The target is an S24 family peptidase from Neisseriaceae.

Target sequence: MCNNKGCSKSDDPSGDHIRFERLDVIAALGDGYINNETAEVVDFVHVDKAWAREKLGGNLSRIQVITARGDSMQGTIEDGDVLFVDTSVRSFEGEGVYLLSFADGLKAKRLQASVSGGLLVISDNPLYRTETIENDKLEKLIICGKVRGAWHLSGF

Starting minibinder sequence: SSSRRLGNAYFLLRILLVQVKQASGKPSKKLKKYLKKFLKKYKKYFEGPEADEEMRATFAEAKAAVQ

In silico complex, binder last:
């Protein structure tokens, strides 16, 4: 691997890489801090194409990479995790972790079908309350994508 | 590639538009200012041949939201 101004070659046993743009969506929307007016992309995440297909499913062109913030999904998603979001998912398609838009920002939450109809909005951190969205209110739920995976760094 | 870049931009556009509609007060003004800059930056992409009908419609809606 060469990383100087005139050299940019690397070997990848699987062939080509996929470059994901890591987006600063939550910082821009949640805290009133807007990135400078010329940048939506914080950095790039390069992954092996074969690894991405295995981990992220088949529609890699619709995968977005964002940074998790907060502790409501602690135990499943830690603050600072890198999330791989399938943005082709715009509606509930079964239990899983989804990126949702609320008036106070984007949040990752678990959605599950309620036995009485509607959806349960679950924070995997048990300190947070589960909310129920009734069937007649489902159109108000804004699903921005489904989290397919998370990258977590454990330090020593 | 350019298709992935347009897809990324469209995702951001959808998010920004939803957030502008959900926000009020000072946060809404900041989001609208950012959305205006975003629309100018990506105008060629959303008005170009690779953008599908849904992307173009969303782009037009976002333009109206910040006028």
């Amino acid at each position: 691997m060469c990383n100087n101004k005139g050299c940019s070659k690397s070997d990848d046993p699987s062939g080509d890489h996929i470059r994901f743009e890591r987006l600063d969506v939550i910082a821009a929307l949640g805290d009133g801090y807007i990135n400078n007016e010329t940048a939506e992309v914080v950095d790039f995440v390069h992954v092996d194409k074969a690894w991405a297909r295995e981990k992220l499913g088949g529609n890699l062109s619709r995968i977005q990479v964002i940074t998790a913030r907060g502790d409501s999904m602690q135990g499943t998603i830690e603050d600072g995790d890198v999330l791989f979001v399938d943005t082709s998912v715009r509606s509930f398609e079964g239990e899983g972790v989804y990126l949702l838009s609320f008036a106070d920002g984007l949040k990752a939450k678990r959605l599950q079908a309620s036995v009485s109809g509607g959806l349960l909005v679950i924070s995997d951190n048990p300190l947070y309350r589960t909310e129920t969205i009734e069937n007649d209110k489902l159109e108000k739920l804004i699903i921005c994508g489904k989290v397919r995976g998370a990258w977590h760094l454990s330090g020593f | 590639s350019s298709s992935r870049r347009l897809g990324n931009a469209y995702f951001l556009l959808r998010i920004l538009l939803v957030q502008v509609k959900q926000a009020s007060g000072k946060p809404s003004k900041k989001l609208k200012k950012y959305l205006k800059k975003f629309l100018k930056k990506y105008k060629k992409y959303f008005e170009g041949p690779e953008a599908d009908e849904e992307m173009r419609a969303t782009f037009a809606e976002a333009k109206a939201a910040v006028q």

All structures and binding effects described here are model predictions, and experiments might show otherwise.

The first step combines the binder mutations R4L, Q22F and Y42F, and is predicted to impair binding. In the parent sequence, R4 and Q22 of helix 1 hydrogen bond to the target's L60 backbone and S101, respectively, while Y42 of helix 2 grazes target E40. The variant cannot be placed reliably, but its nonpolar side chains could not keep those hydrogen bonds. It is discarded.

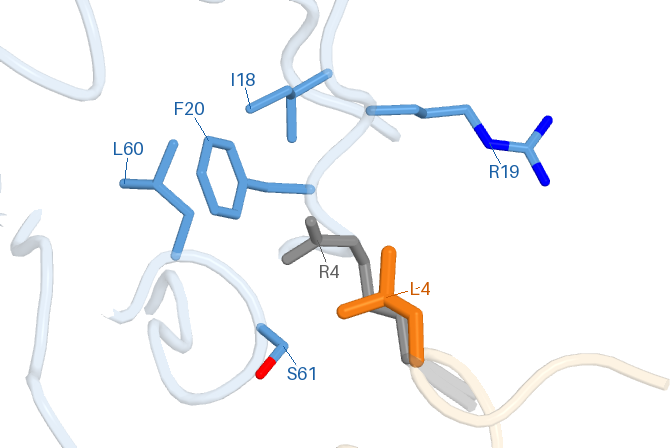
R4L overlaid on the parent pose near target R19, L60 and S61, with the old side chain gray, the new one orange and target residues blue. Throughout, dashed lines are the polar contacts of just the one model drawn; some don't hold up in repeat predictions, and the text doesn't count them.

G7A, F11M and Q19E, all in helix 1, are together computed to be strongly unfavorable. Binder G7 hardly meets the target, whereas F11 rests against target L23, Q64, T87 and L99, and Q19 hydrogen bonds to target S101 and the F102 backbone. Losing the aromatic ring or the amide donor could be responsible, though no dependable complex emerges to show it.

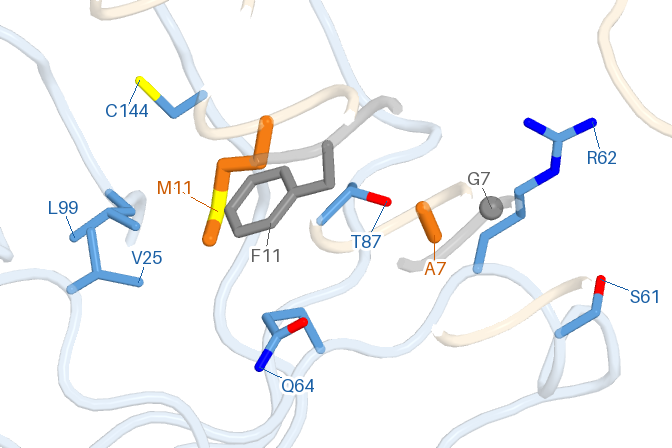
F11M and G7A beside target Q64, T87 and L99.

The single mutant L16R is predicted to bind worse. Binder L16, in helix 1, only brushes target L29, and the arginine's placement is uncertain, so the contacts offer little explanation.

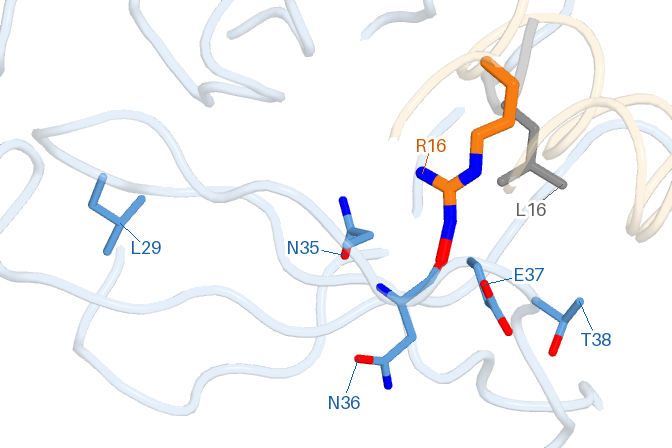
L16R near target L29, N35 and E37.

Introducing G7L, N8R and F11P together is predicted to be harmful. The step replaces binder N8, which hydrogen bonds to target E21 and Q64, adds bulk at position 7 and removes the F11 ring. Proline may also distort helix 1, but without a trustworthy pose the effects cannot be separated.

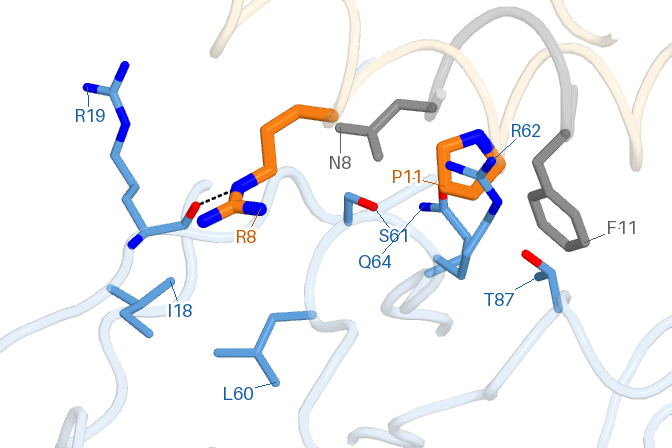
F11P and N8R near target R62, Q64 and T87.

F11Y alone is predicted to impair binding severely. Tyrosine adds only a hydroxyl to the ring lying among target L23, Q64, T87 and L99, yet the binder no longer adopts a well-defined position. This partly hydrophobic site probably lacks the room or the hydrogen bonding partner that a buried hydroxyl needs.

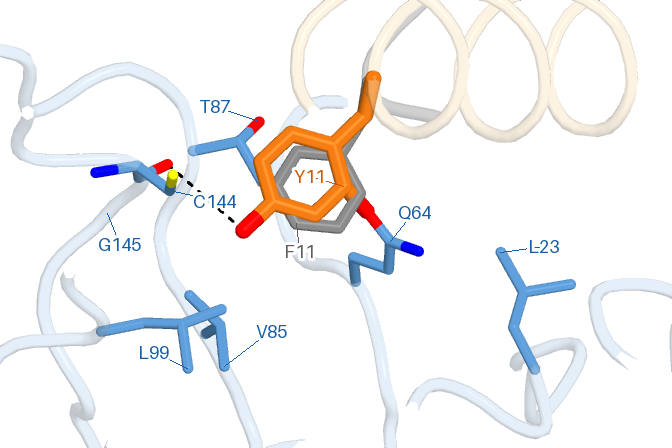
F11Y among target L23, Q64, T87 and L99.

The pair L12A and Q22L is computed to be unfavorable. Alanine shortens a binder side chain that leans on target L23 and E40, while leucine cannot reproduce the hydrogen bonds of Q22 to target S101. Either loss may matter, as the new arrangement is unresolved. The starting design remains the parent sequence.

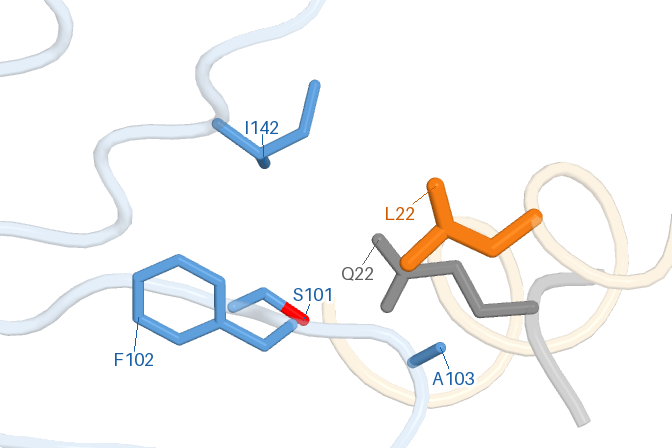
Q22L beside target S101, F102 and A103.

With A23N and P27K, the design is predicted to bind far better. Neither binder A23, in the loop after helix 1, nor P27, in helix 2, has a persistent target contact. Both new residues hydrogen bond to the backbone of target A103, and N23 also packs against that residue. Their donor groups plausibly secure a target loop whose backbone is open to polar partners, although their separate contributions are unknown. Elsewhere, binder F38 gains contact with target T38, and binder I15 loses target C144. Both mutations enter the parent sequence.

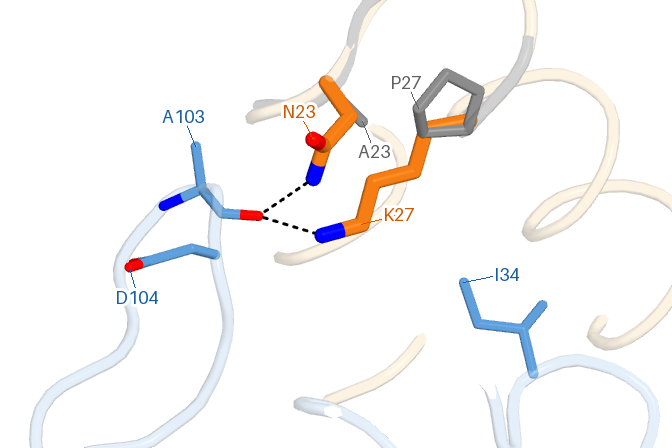
P27K and A23N near target A103 and D104, with the earlier binder overlaid on the new pose.

On this background, N8R is predicted to improve binding. The asparagine's hydrogen bonds to target E21 and Q64 give way to a salt bridge with E21, and packing extends from target L23 to include V41. Arginine seems well suited to an acidic residue flanked by nonpolar ones, having a charged tip on a long aliphatic stem. The mutation is kept, which shows that one member of a harmful combination can be useful in another setting.

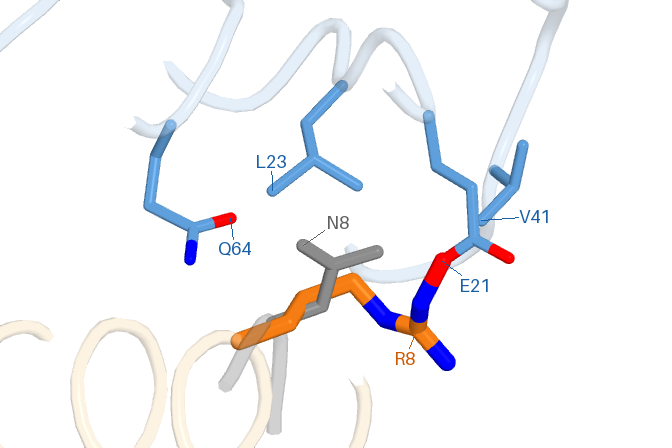
N8R with target E21, L23, V41 and Q64.

R14F with R56K is computed to be roughly neutral. Binder R14 lies against the like-charged target R90. Phenylalanine keeps that packing without the repulsion and reaches target I142 and C144, but the hydrogen bond from binder Y10 to R90 disappears, so gains and losses may cancel. Position 56, in helix 3, has no lasting target contact with either residue. The parent sequence is unchanged.

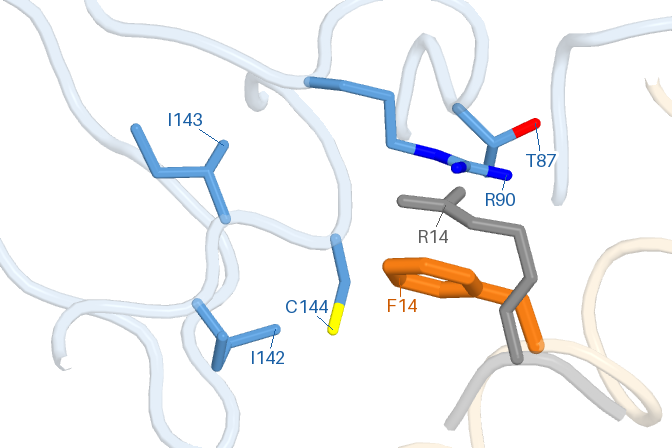
R14F beside target R90, I142 and C144.

Combining G7K and L12Y is predicted to impair binding. Binder K7 gains a hydrogen bond to target S61, while position 12 shifts from target L23 to V25 and A39. Binder F11 loses L23 as well, suggesting that the new contacts do not make up for poorer coverage of this hydrophobic residue. Neither mutation is retained.

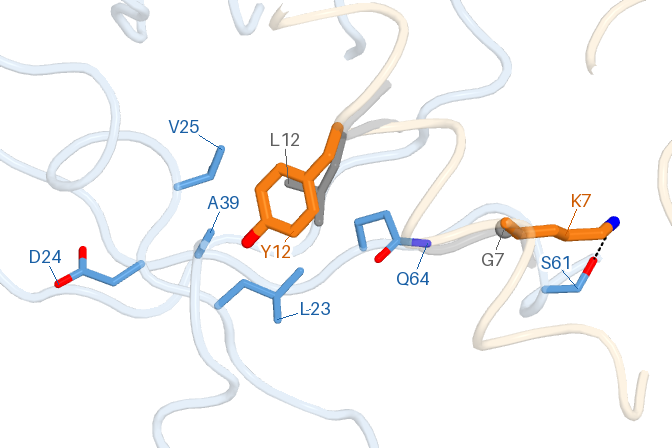
L12Y and G7K near target L23, V25, A39 and S61.

R14F by itself is predicted to be harmless, with no clear benefit, and is not adopted. The ring again meets target R90, I142 and C144, while binder Y10 trades its hydrogen bond to R90 for packing on target R62. Binder F11 and L31 lose contact with target I66 and I34, respectively. The earlier balance therefore appears to belong to R14F itself.

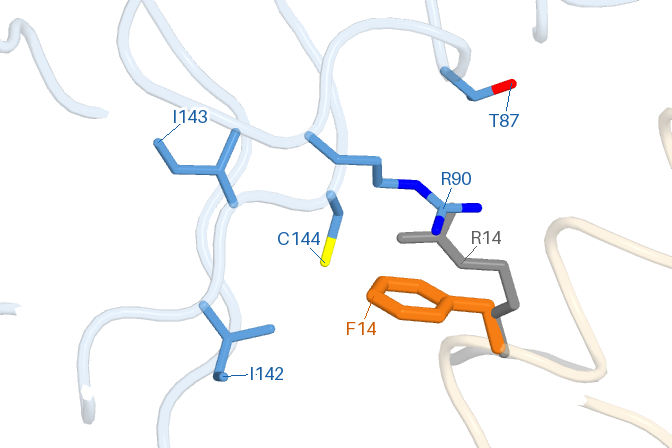
R14F with target T87, R90, I142 and C144.

The triple mutant F11H, Q19R and Y34I is predicted to bind far worse. It puts a smaller, polar ring into the site around target L23, I66 and L99, replaces the amide bonded to target S101 and F102, and removes a helix 2 tyrosine lying along target I34, N35 and N36. No reliable binding mode is found, and any of these changes could contribute.

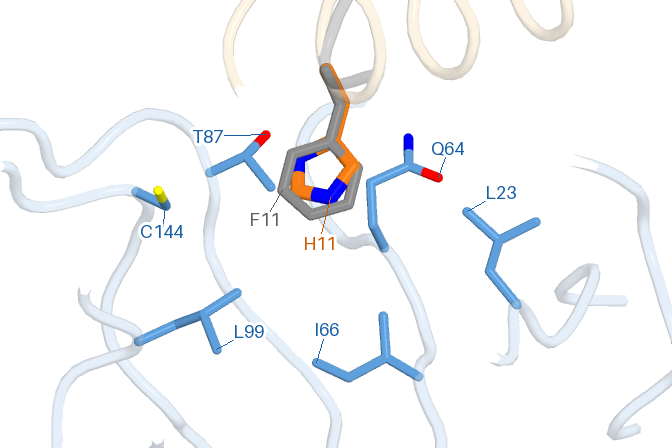
F11H overlaid on the parent pose among target L23, I66, T87 and L99.

R4A, R8N and Q22F are jointly computed to be highly unfavorable. Binder A4 gives up the arginine's packing on target F20 and its hydrogen bonds to the L60 and I63 backbone. Binder N8 reduces the salt bridge with target E21 to a hydrogen bond, and F22 touches target A103 and I142 but no longer bonds to S101. Added nonpolar contact apparently cannot replace polar anchors at both ends of helix 1.

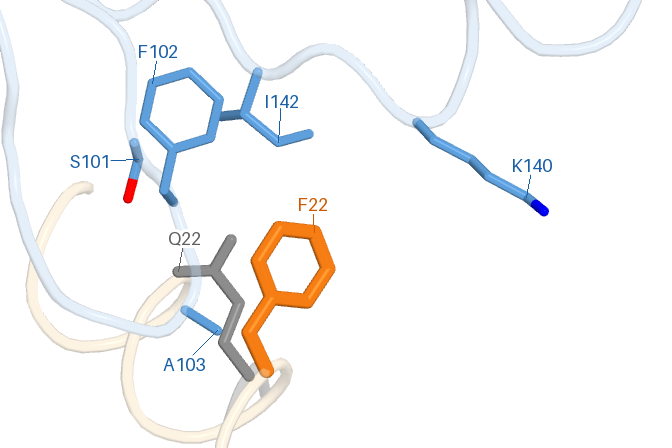
Q22F beside target S101, A103 and I142.

Y10A together with F11I is predicted to be very harmful, leaving the parent sequence as it is. Alanine cannot make the hydrogen bond from binder Y10 to target R90, and β-branched isoleucine probably fills the F11 site poorly. This reading rests on the old contacts, because the variant's pose is uncertain.

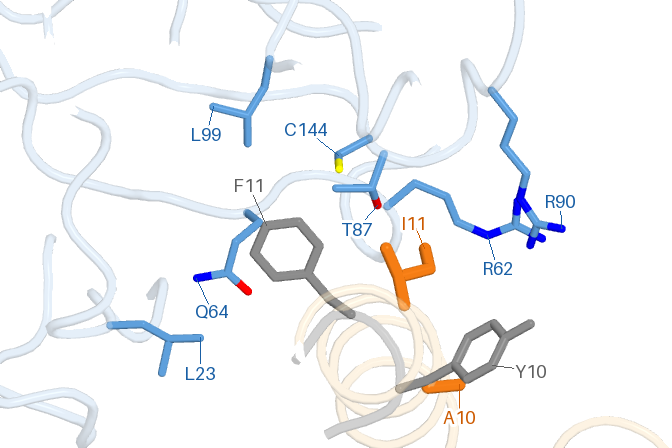
F11I and Y10A near target L23, R90 and L99.

The combination of S3L, R14F and Y34H is predicted to be helpful. Binder position 3 only skims target S61 before and after, F14 lies against target R90, I142 and C144, and H34 keeps target I34 while releasing N35 and N36. Binder Y10 and I15 also gain packing on target R62 and L29, respectively. Since R14F alone is neutral, the benefit presumably involves one or both of the other mutations, though the contacts do not reveal how. All three join the parent sequence.

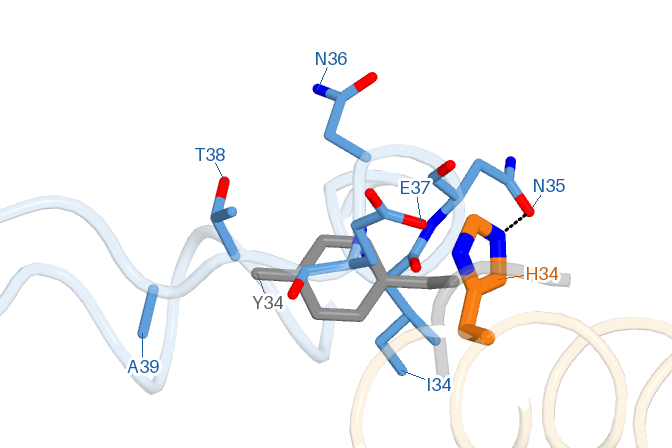
Y34H alongside target I34, N35 and N36.

F14A with N23V is predicted to impair binding greatly. Binder A14 makes no sustained target contact, and V23 scarcely reaches target A103. The hydrogen bonds to the A103 backbone vanish from both position 23 and the unmutated binder K27, which suggests that N23 helps to position the lysine. With two patches disturbed at once, the cost cannot be divided between them.

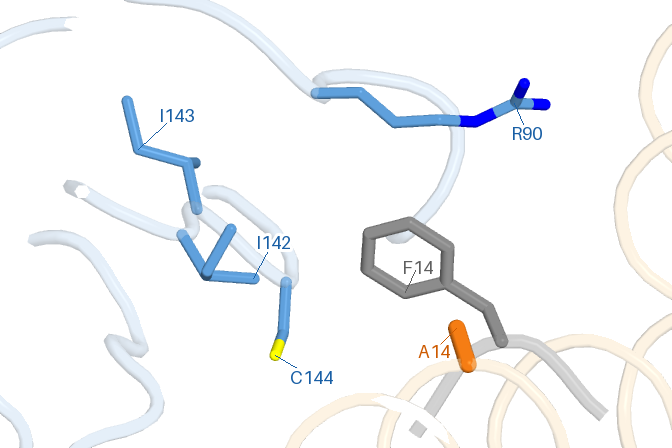
F14A facing target R90, I142 and C144.

F14V is computed to be unfavorable and is not kept. Valine still touches target R90 but falls short of I142 and C144, and binder Y10 loses its packing on R90. Given that arginine and phenylalanine perform similarly here, side chain size or helix compatibility may matter more than hydrophobicity alone.

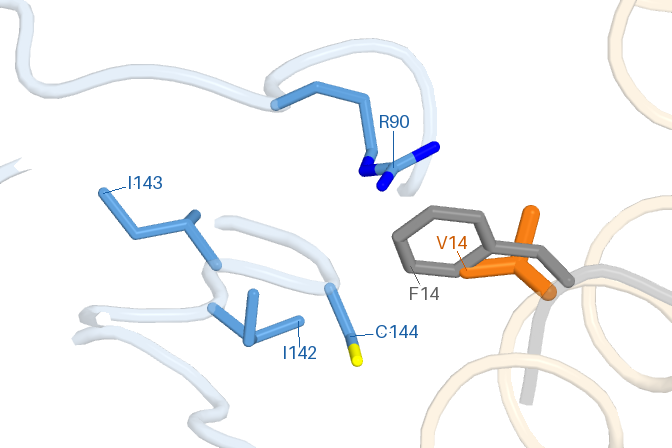
F14V facing target R90, I142 and C144.

The best design overall carries S3L, N8R, R14F, A23N, P27K and Y34H, and is predicted to bind far better than the starting design.

Final sequence: SSLRRLGRAYFLLFILLVQVKQNSGKKSKKLKKHLKKFLKKYKKYFEGPEADEEMRATFAEAKAAVQ

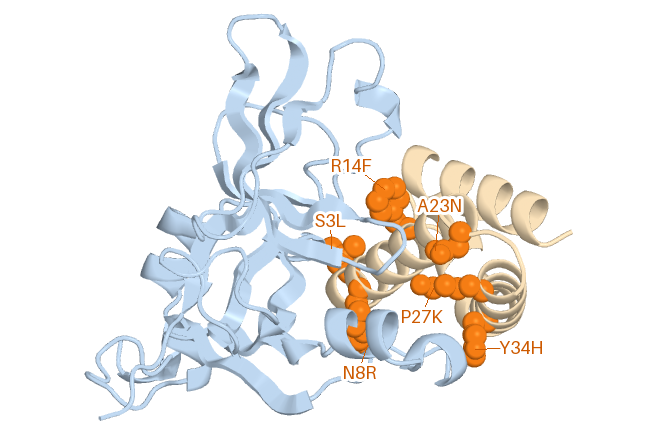
The final complex, with the target pale blue, the binder pale orange and side chains that differ from the start shown as orange spheres.

For this target, the predictions favor a binder helix with a nonpolar center and polar anchors at each end. The center calls for phenylalanine at position 11, against target L23, Q64, T87 and L99, supported by aliphatic I15 on target L29 and L106 and V18 on target I142. Position 14 is best served by a large side chain beside target R90, which also packs with binder Y10 and forms a salt bridge with binder E54.

At one end, the favored binder uses R8 to pair with target E21 and R4 to reach the target backbone. At the other, it offers hydrogen bonding side chains, Q19, Q22, N23 and K27, to the target loop from S101 to A103, while a ring at binder position 34 covers target I34. The predictions argue against replacing F11, even with tyrosine, shrinking position 14 or placing arginine at position 16. They also disfavor changing L12 and putting nonpolar residues at positions 4, 22 or 23, although that evidence comes only from combined mutations.